Side-chain replacements in a minibinder against a DUF4125 protein

The target was a DUF4125 domain-containing protein from Peptoniphilus.

Target sequence: MKFDSTSKKRDETLKKIVISEWKFFTNVNNLGKRAFCQDDSFTFIYSRLCYWNIYNDIILTSYLNDLISAKKDNRNLITEKYAYMMQYTDPKYFSKIKNNLPYISKDKDILVNSIMAIYLAWEEDIRKNNPEILDNKRDLYNSTNSTANTSIEYYFKGELYSYSETTLKLISKYYISAYQKGINLVEKNLKFLKDK

Starting binder: MDESNMTEEEQLLAQVDKLLRIVKRFQSGESSDGDDDRRKIVSSFRRSLRRGVRRIESNGSSSHEVLILFRFLFDLLFILFLREDD

The predicted pose of the binder on its target:
């Protein structure tokens, strides 16, 4: 049996990540009006734990360092994630705010696109092999906002642009390794919802 | 266990501890004893989503930042949960 101290260290890193993200999230400035989700810690924390728990320890440590560095620099990584998403959903507004965001280097853009290519291949595999896993997702989007048929691609790209190049390199290696082993990280996460 | 004496930070930490244990159980595939927890989590998420939709509809408009935050949480929750029949 492996040492509990290793599992406890991972758990502490995960908890620090989602607590830090929650504190950033509740402080996102929405032009004077709070979103209802900024008062729903249960939903936020659960969803972020599900996301981060799929990654290995070195990625988690690297992202925790990204959060610490952002706080030290008076940056809010959650605000940045959503601002980058607006590049695709509201380009006019994005052009007004992009000078306040960290510059995206060519190397960072290459890393983001590399990770996205694997992610999209995994989504295509699910659509071909287990399409029922995705059906409720599309119906929900169509019923709430059909004109913003925003692919998960735009949301995930925004997420990735908020990471440091160090974290992106680690995630890229992790995705490549999983892909070569035939492990679909998107499907693995979705199957926890399907069971039984 | 006197919950009235807990600070906001202690309450947050306790919530994170509980949710982490639930996530680890669900993602490891050990869900036979977790049906009540899964049902409670899904029901809570559905209530949050319904409230969000009503707020957007009743306001007639919402800032783009609010809509993006809502859609991000919406997409993440939807990815993590298959449809559940009402």
């Amino acid at each position: 049996m492996k040492f509990d101290s290793t599992s406890k260290k991972r758990d502490e890193t995960l908890k620090k990540i989602v607590i830090s993200e929650w504190k950033f999230f509740t402080n996102v400035n929405n032009l004077g009006k709070r979103a209802f989700c900024q008062d729903d810690s249960f939903t936020f924390i659960y969803s972020r734990l599900c996301y981060w728990n799929i990654y290995n320890d070195i990625i988690l440590t690297s992202y925790l360092n990204d959060l610490i560095s952002a706080k030290k620099d008076n940056r809010n990584l959650i605000t940045e994630k959503y601002a980058y998403m607006m590049q695709y959903t509201d380009p006019k507004y994005f052009s007004k705010i992009k000078n306040n965001l960290p510059y995206i280097s060519k190397d960072k853009d290459i890393l983001v696109n590399s990770i996205m290519a694997i992610y999209l291949a995994w989504e295509e595999d699910i659509r071909k092999n287990n399409p029922e896993i995705l059906d409720n997702k599309r119906d929900l989007y169509n019923s709430t906002n059909s004109t913003a048929n925003t692919s998960i691609e735009y949301y995930f790209k925004g997420e990735l642009y908020s990471y440091s190049e160090t974290t992106l390199k680690l995630i890229s290696k992790y995705y490549i390794s999983a892909y070569q082993k035939g492990i679909n990280l998107v499907e693995k996460n979705l199957k926890f919802l399907k069971d039984k | 266990m006197d919950e009235s004496n807990m600070t906001e930070e202690e309450q947050l930490l306790a919530q994170v501890d509980k949710l982490l244990r639930i996530v680890k159980r669900f993602q490891s595939g050990e869900s036979s004893d977790g049906d009540d927890d899964r049902r409670k989590i899904v029901s809570s998420f559905r209530r949050s989503l319904r409230r969000g939709v009503r707020r957007i509809e009743s306001n007639g408009s919402s800032s783009h930042e609010v809509l993006i935050l809502f859609r991000f949480l919406f997409d993440l929750l939807f990815i993590l949960f298959l449809r559940e029949d009402d």

All structures and binding effects described here were predicted by computation, not measured.

1. The starting binder, the first template, received Q27K and E65Q. Its Q27 had hydrogen-bonded to target N53, N189 and the C50 backbone and rested on F192; its E65 had touched target M86. This candidate's interface was predicted to bind worse, and the template stood. K27 kept only the bond to target N189, and Q65 had no stable contact. Either loss could have mattered.

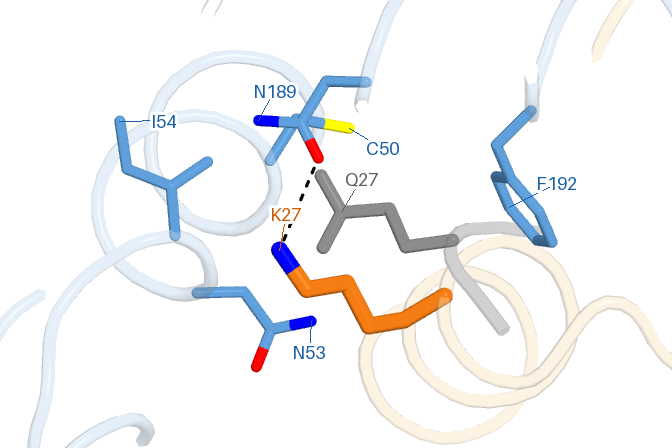
Q27K beside target C50, N53, N189 and F192, with the old side chain gray, the new one orange and target residues blue. Only one of the repeated predictions is pictured each time, with dashes for its possible hydrogen bonds; the text goes by what most predictions agree on, which may be fewer bonds.

2. The replacement I41V shortened a second-helix side chain lying against target F42 and Y46. Predicted affinity was raised, and this candidate became the template. Valine kept both partners, while binder I22, L49 and E57 gained contacts with target Y46, N136 and S143, respectively. The smaller side chain may have let the helices settle more closely.

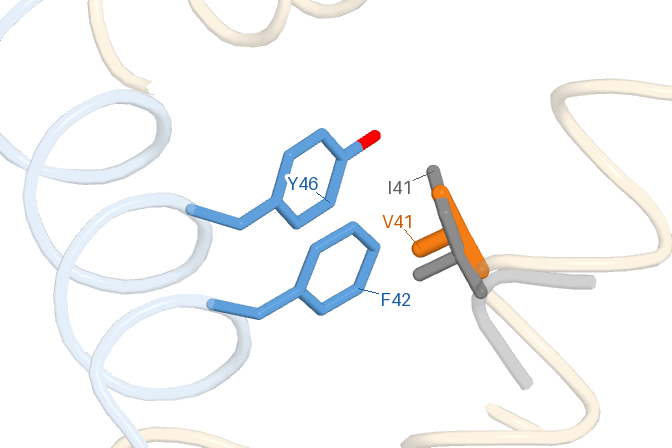
I41V with target F42 and Y46.

3. H64I was paired with D85N. Binder H64, in the third helix, had packed against target L31, M86 and Y93, whereas D85, in the tail, had no lasting partner. In silico, the pair left affinity about the same, and the template was retained. Isoleucine kept histidine's neighbors and added target N30, while N85 stayed free. Position 64 apparently accepted either shape.

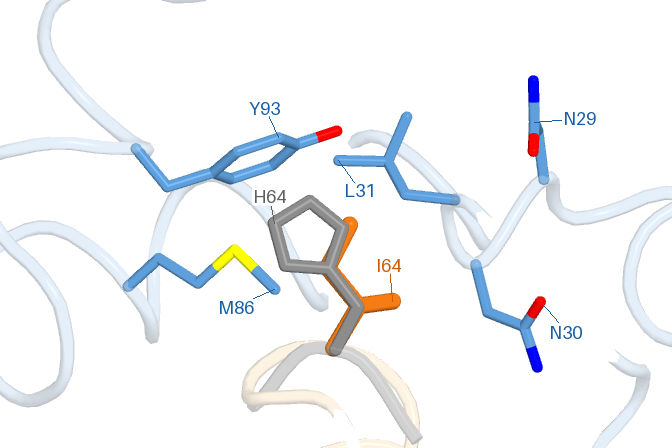
H64I among target N30, L31, M86 and Y93.

4. L20F and I79W both introduced aromatic rings. Binder L20 had touched target D11, K15 and L49; binder I79 had touched target C50 and Y51, with a backbone hydrogen bond to N189. The candidate was predicted to bind less potently and was set aside. F20 added target L14 to its partners, but W79 exchanged its former contacts for target V186. Tryptophan may have been too bulky, although its effect was not isolated.

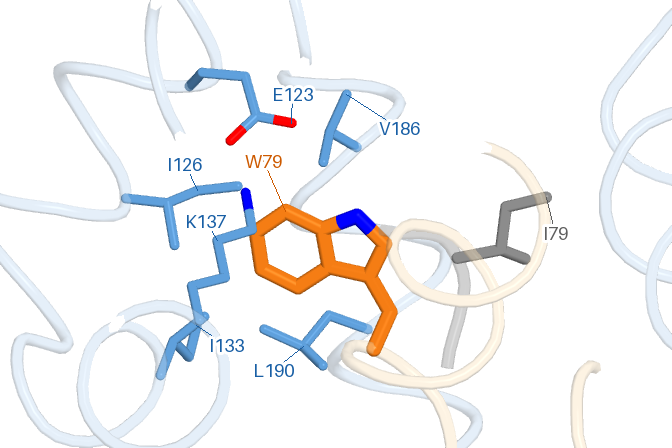
I79W near target I133, V186 and L190, with the template overlaid on the candidate's pose.

5. F45Y added a hydroxyl to a second-helix ring that lay on target T43 and Y46. The modelled interface bound much as before, so phenylalanine stayed. Tyrosine preserved the packing and hydrogen-bonded to the target S47 backbone, but binder I22, L49 and F70 lost contacts. Those losses, or the cost of stripping water from the hydroxyl, may have offset the new bond.

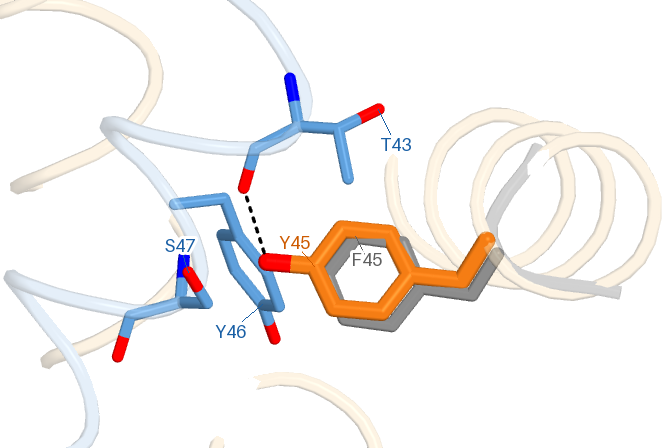
F45Y with target T43, Y46 and S47.

6. Next came V23L and L49F. Binder V23, in the first helix, had sat among target Y46, L49, C50 and N53; binder L49 had touched target N136. Computed affinity rose, and both replacements entered the template. L23 kept the same neighbors, while F49 only grazed target N136 and L140. Fuller filling of a largely hydrophobic patch by leucine was a plausible but unseparated cause. The gain came even though binder Q27 lost its bonds to target C50 and N189.

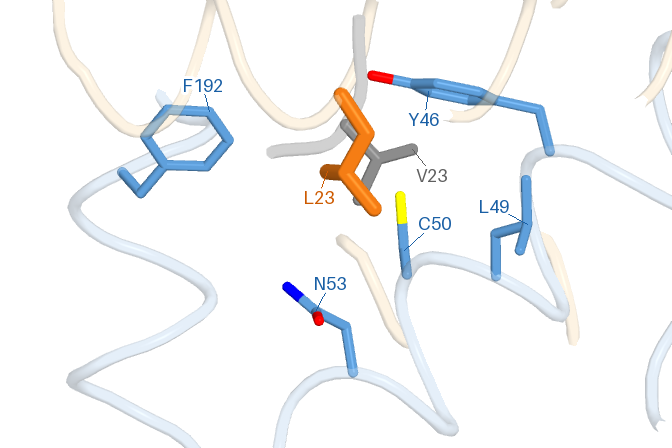
V23L among target Y46, L49, C50 and N53.

7. L19A accompanied F78E. Binder L19 had packed against target F42, I45 and Y46, and binder F78 against target Y51, Y119, I152, Y155 and F156. In silico, the pair lowered affinity sharply, and neither was kept. The binder shifted, A19 no longer reached target I45, and E78 found no stable partner. A carboxylate was presumably ill suited to an aromatic pocket, and trimming the leucine may have compounded the loss.

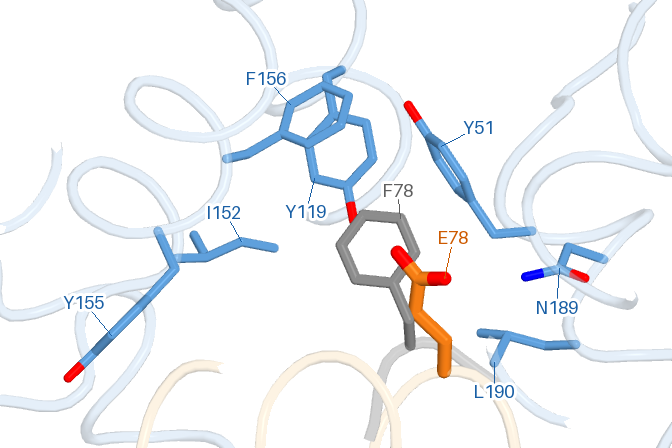
F78E with target Y51, Y119, I152, Y155 and F156.

8. L77K placed a charge on the third helix, where leucine had touched target N136 and K137. The candidate was predicted to be about as potent as the template, which remained in place. Lysine formed a salt bridge with target E123 but also lay close to the positive target K137. Attraction and repulsion may have roughly cancelled.

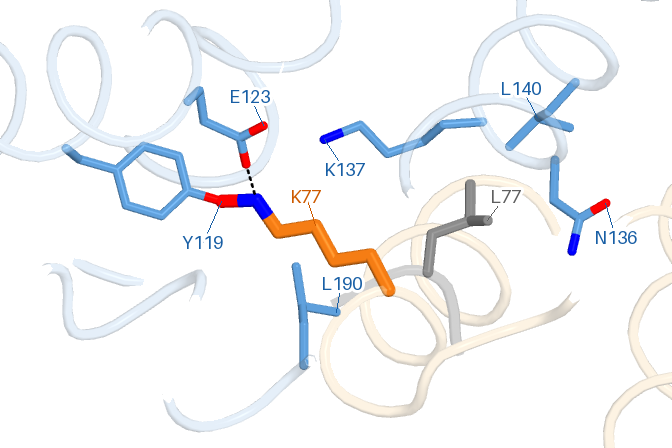
L77K near target E123, N136 and K137.

9. Q15M was combined with L69R. Binder Q15 had hydrogen-bonded to target S41, and binder L69 had rested on target A35 and F36. This interface was predicted to bind far worse and was discarded. M15 touched target S41, F42 and I45 without the hydrogen bond; R69 touched target L31 and F36 and bonded to the G32 backbone. The binder moved, and its L19, L23 and F26 lost contacts. The new interactions apparently could not repay that disturbance, whichever replacement caused it.

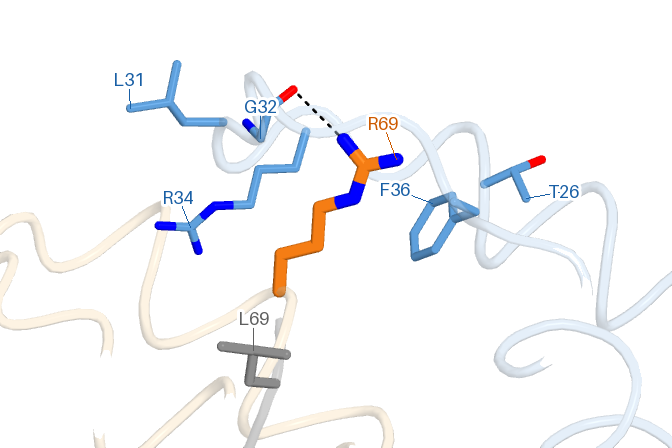
L69R near target L31, G32 and F36, with the template overlaid on the candidate's pose.

10. E65K and F72I both altered the third helix. Binder E65 had touched target A35, while F72 had packed against target F36, C37 and T43. Predicted affinity fell steeply, and the template was unchanged. In a shifted pose, K65 met target N29 and I72 had no persistent contact. Losing the broad ring may have removed an anchor, but the charge reversal could also have contributed.

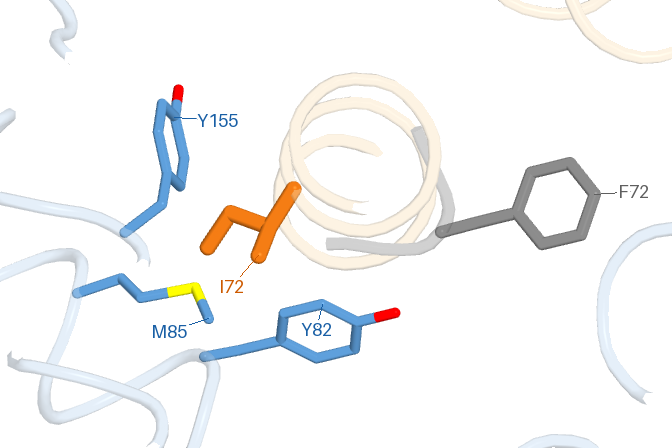
F72I with target Y82, M85 and Y155, the template being overlaid on the candidate's pose.

11. E57Y and R71Y exchanged charged residues for tyrosine. Binder E57 had only brushed target S143. Binder R71 had packed against target K81, Y82, M85 and Y155, bonded to the Y155 backbone and formed a salt bridge with E159, while lying near the like charges of R48 and K81. In silico, the pair lowered affinity and was dropped. Y57 bonded to the target S143 backbone, but Y71 retained only target Y155. A neutral, rigid ring may have fitted poorly among these charged residues.

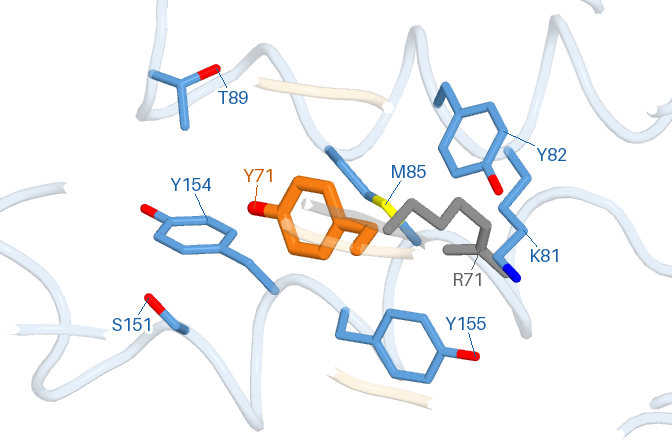
R71Y with target K81, Y82, M85 and Y155.

12. Q27Y was made with G52E. Binder Q27 had bonded to target N53 and touched F192; binder G52 had made faint contact with target F36. The candidate was predicted to be much less potent and was not adopted. Y27 bonded to target N189 and packed against F192 and L193, and E52 lay on target F36. As with K27, the bond to target N53 vanished, which suggested a role for it. A charge against the target F36 ring was another possible penalty.

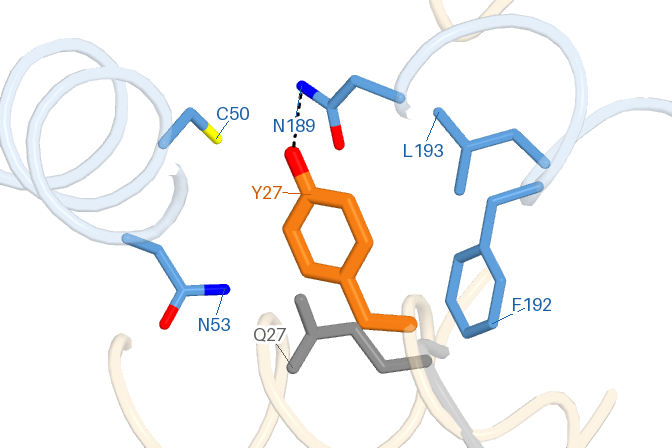
Q27Y with target N53, N189, F192 and L193.

13. K24R changed a first-helix residue that had formed a salt bridge with target D11. Modelled binding was essentially unchanged, and lysine was retained. Arginine preserved the bridge and added a hydrogen bond to target N53, but approached the positive target R10. The extra bond and the repulsion may have balanced.

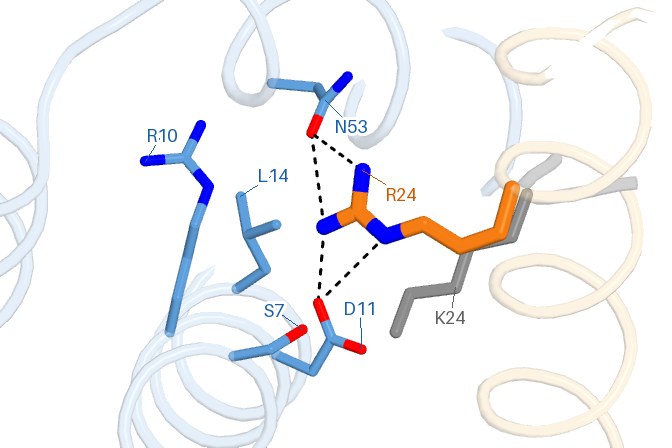
K24R near target R10, D11 and N53.

14. S48D was joined by F78Y. Binder S48 had hydrogen-bonded to target D40 and T43, and binder F78 had occupied the pocket of target Y51, Y119, I152, Y155 and F156. Predicted affinity was greatly lowered, and the template stood. No reliable bound arrangement emerged, so new contacts could not be assigned. Aspartate might have repelled target D40, or the tyrosine hydroxyl might have been hard to bury.

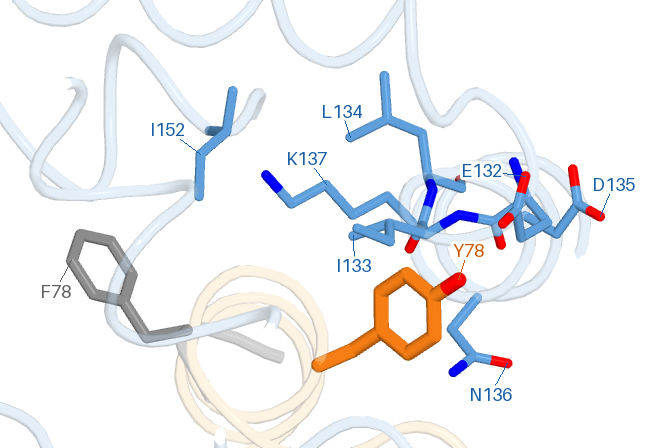
F78Y near target I133, N136, K137 and I152, with the candidate overlaid on the template's pose.

15. L80M affected the loop after the third helix, where leucine had scarcely reached target L190. In silico, it left affinity about the same and was not carried forward. Methionine brushed target I133, N136, L190 and L193, probably too lightly to matter.

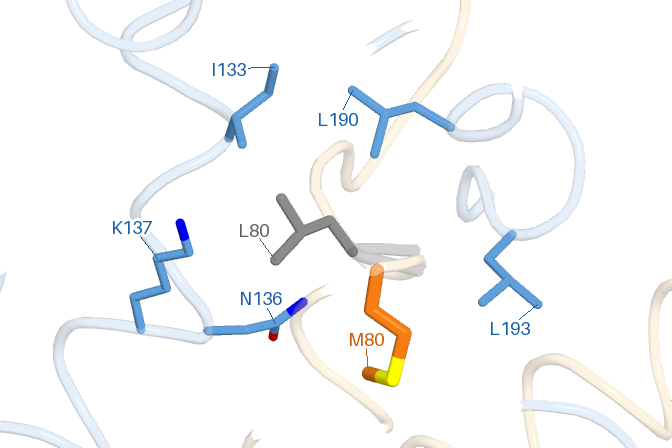
L80M near target I133, N136, L190 and L193.

16. L67A and R71D lay a helical turn apart. Binder L67 had packed against target Y82, M85 and M86. Binder R71 had paired with target E159 and touched Y82, M85 and Y155, but sat near the positive R48 and K81. The candidate was predicted to bind more potently and became the template. A67 touched only target Y82. D71 packed against target K81, Y82 and M85 and formed a salt bridge with K81, though it now lay near the like charge of E159. Binder S63 gained a hydrogen bond to target D90. Better charge matching, which tyrosine could not have supplied, or relief of crowding could have explained the gain; the replacements were not tested separately.

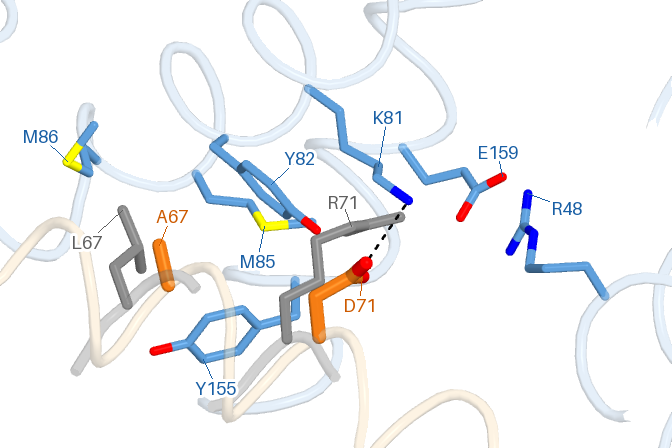
R71D and L67A with target R48, K81, Y82, M85, M86 and E159.

Candidate 16 was the best overall, carrying V23L, I41V, L49F, L67A and R71D. It was predicted to bind far better than the starting design, with a confidently modelled interface.

Final binder: MDESNMTEEEQLLAQVDKLLRILKRFQSGESSDGDDDRRKVVSSFRRSFRRGVRRIESNGSSSHEVAILFDFLFDLLFILFLREDD

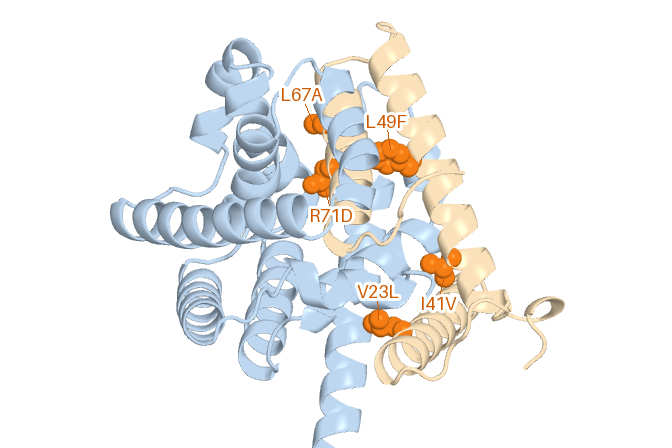
The final complex, with the target pale blue, the binder pale orange and side chains differing from the start shown as orange spheres.

The predictions favored hydrophobic packing on the target helix bearing F42, I45, Y46 and L49, supplied by binder L19, L23, V41 and F45. Valine at 41 was the only improvement isolated. They also favored keeping binder F72 against target C37 and T43, F78 against target Y51 and Y119, and L69 on target F36, although these positions were changed only in pairs and their modelled partners varied.

Among polar contacts, the predictions favored binder Q15 at target S41, Q27 at target N53, S48 at target D40, and a positive residue at 24 facing target D11. Aspartate at binder 71, facing target K81, was favored together with alanine at 67. Binder positions 64, 77, 80 and 85 tolerated the replacements tried. The changes to avoid, on the evidence of paired replacements, were charge or added polarity at binder 48, 52, 69 and 78, loss of the ring at 72, alanine at 19, lysine or tyrosine at 27, and bulky rings at 71 and 79.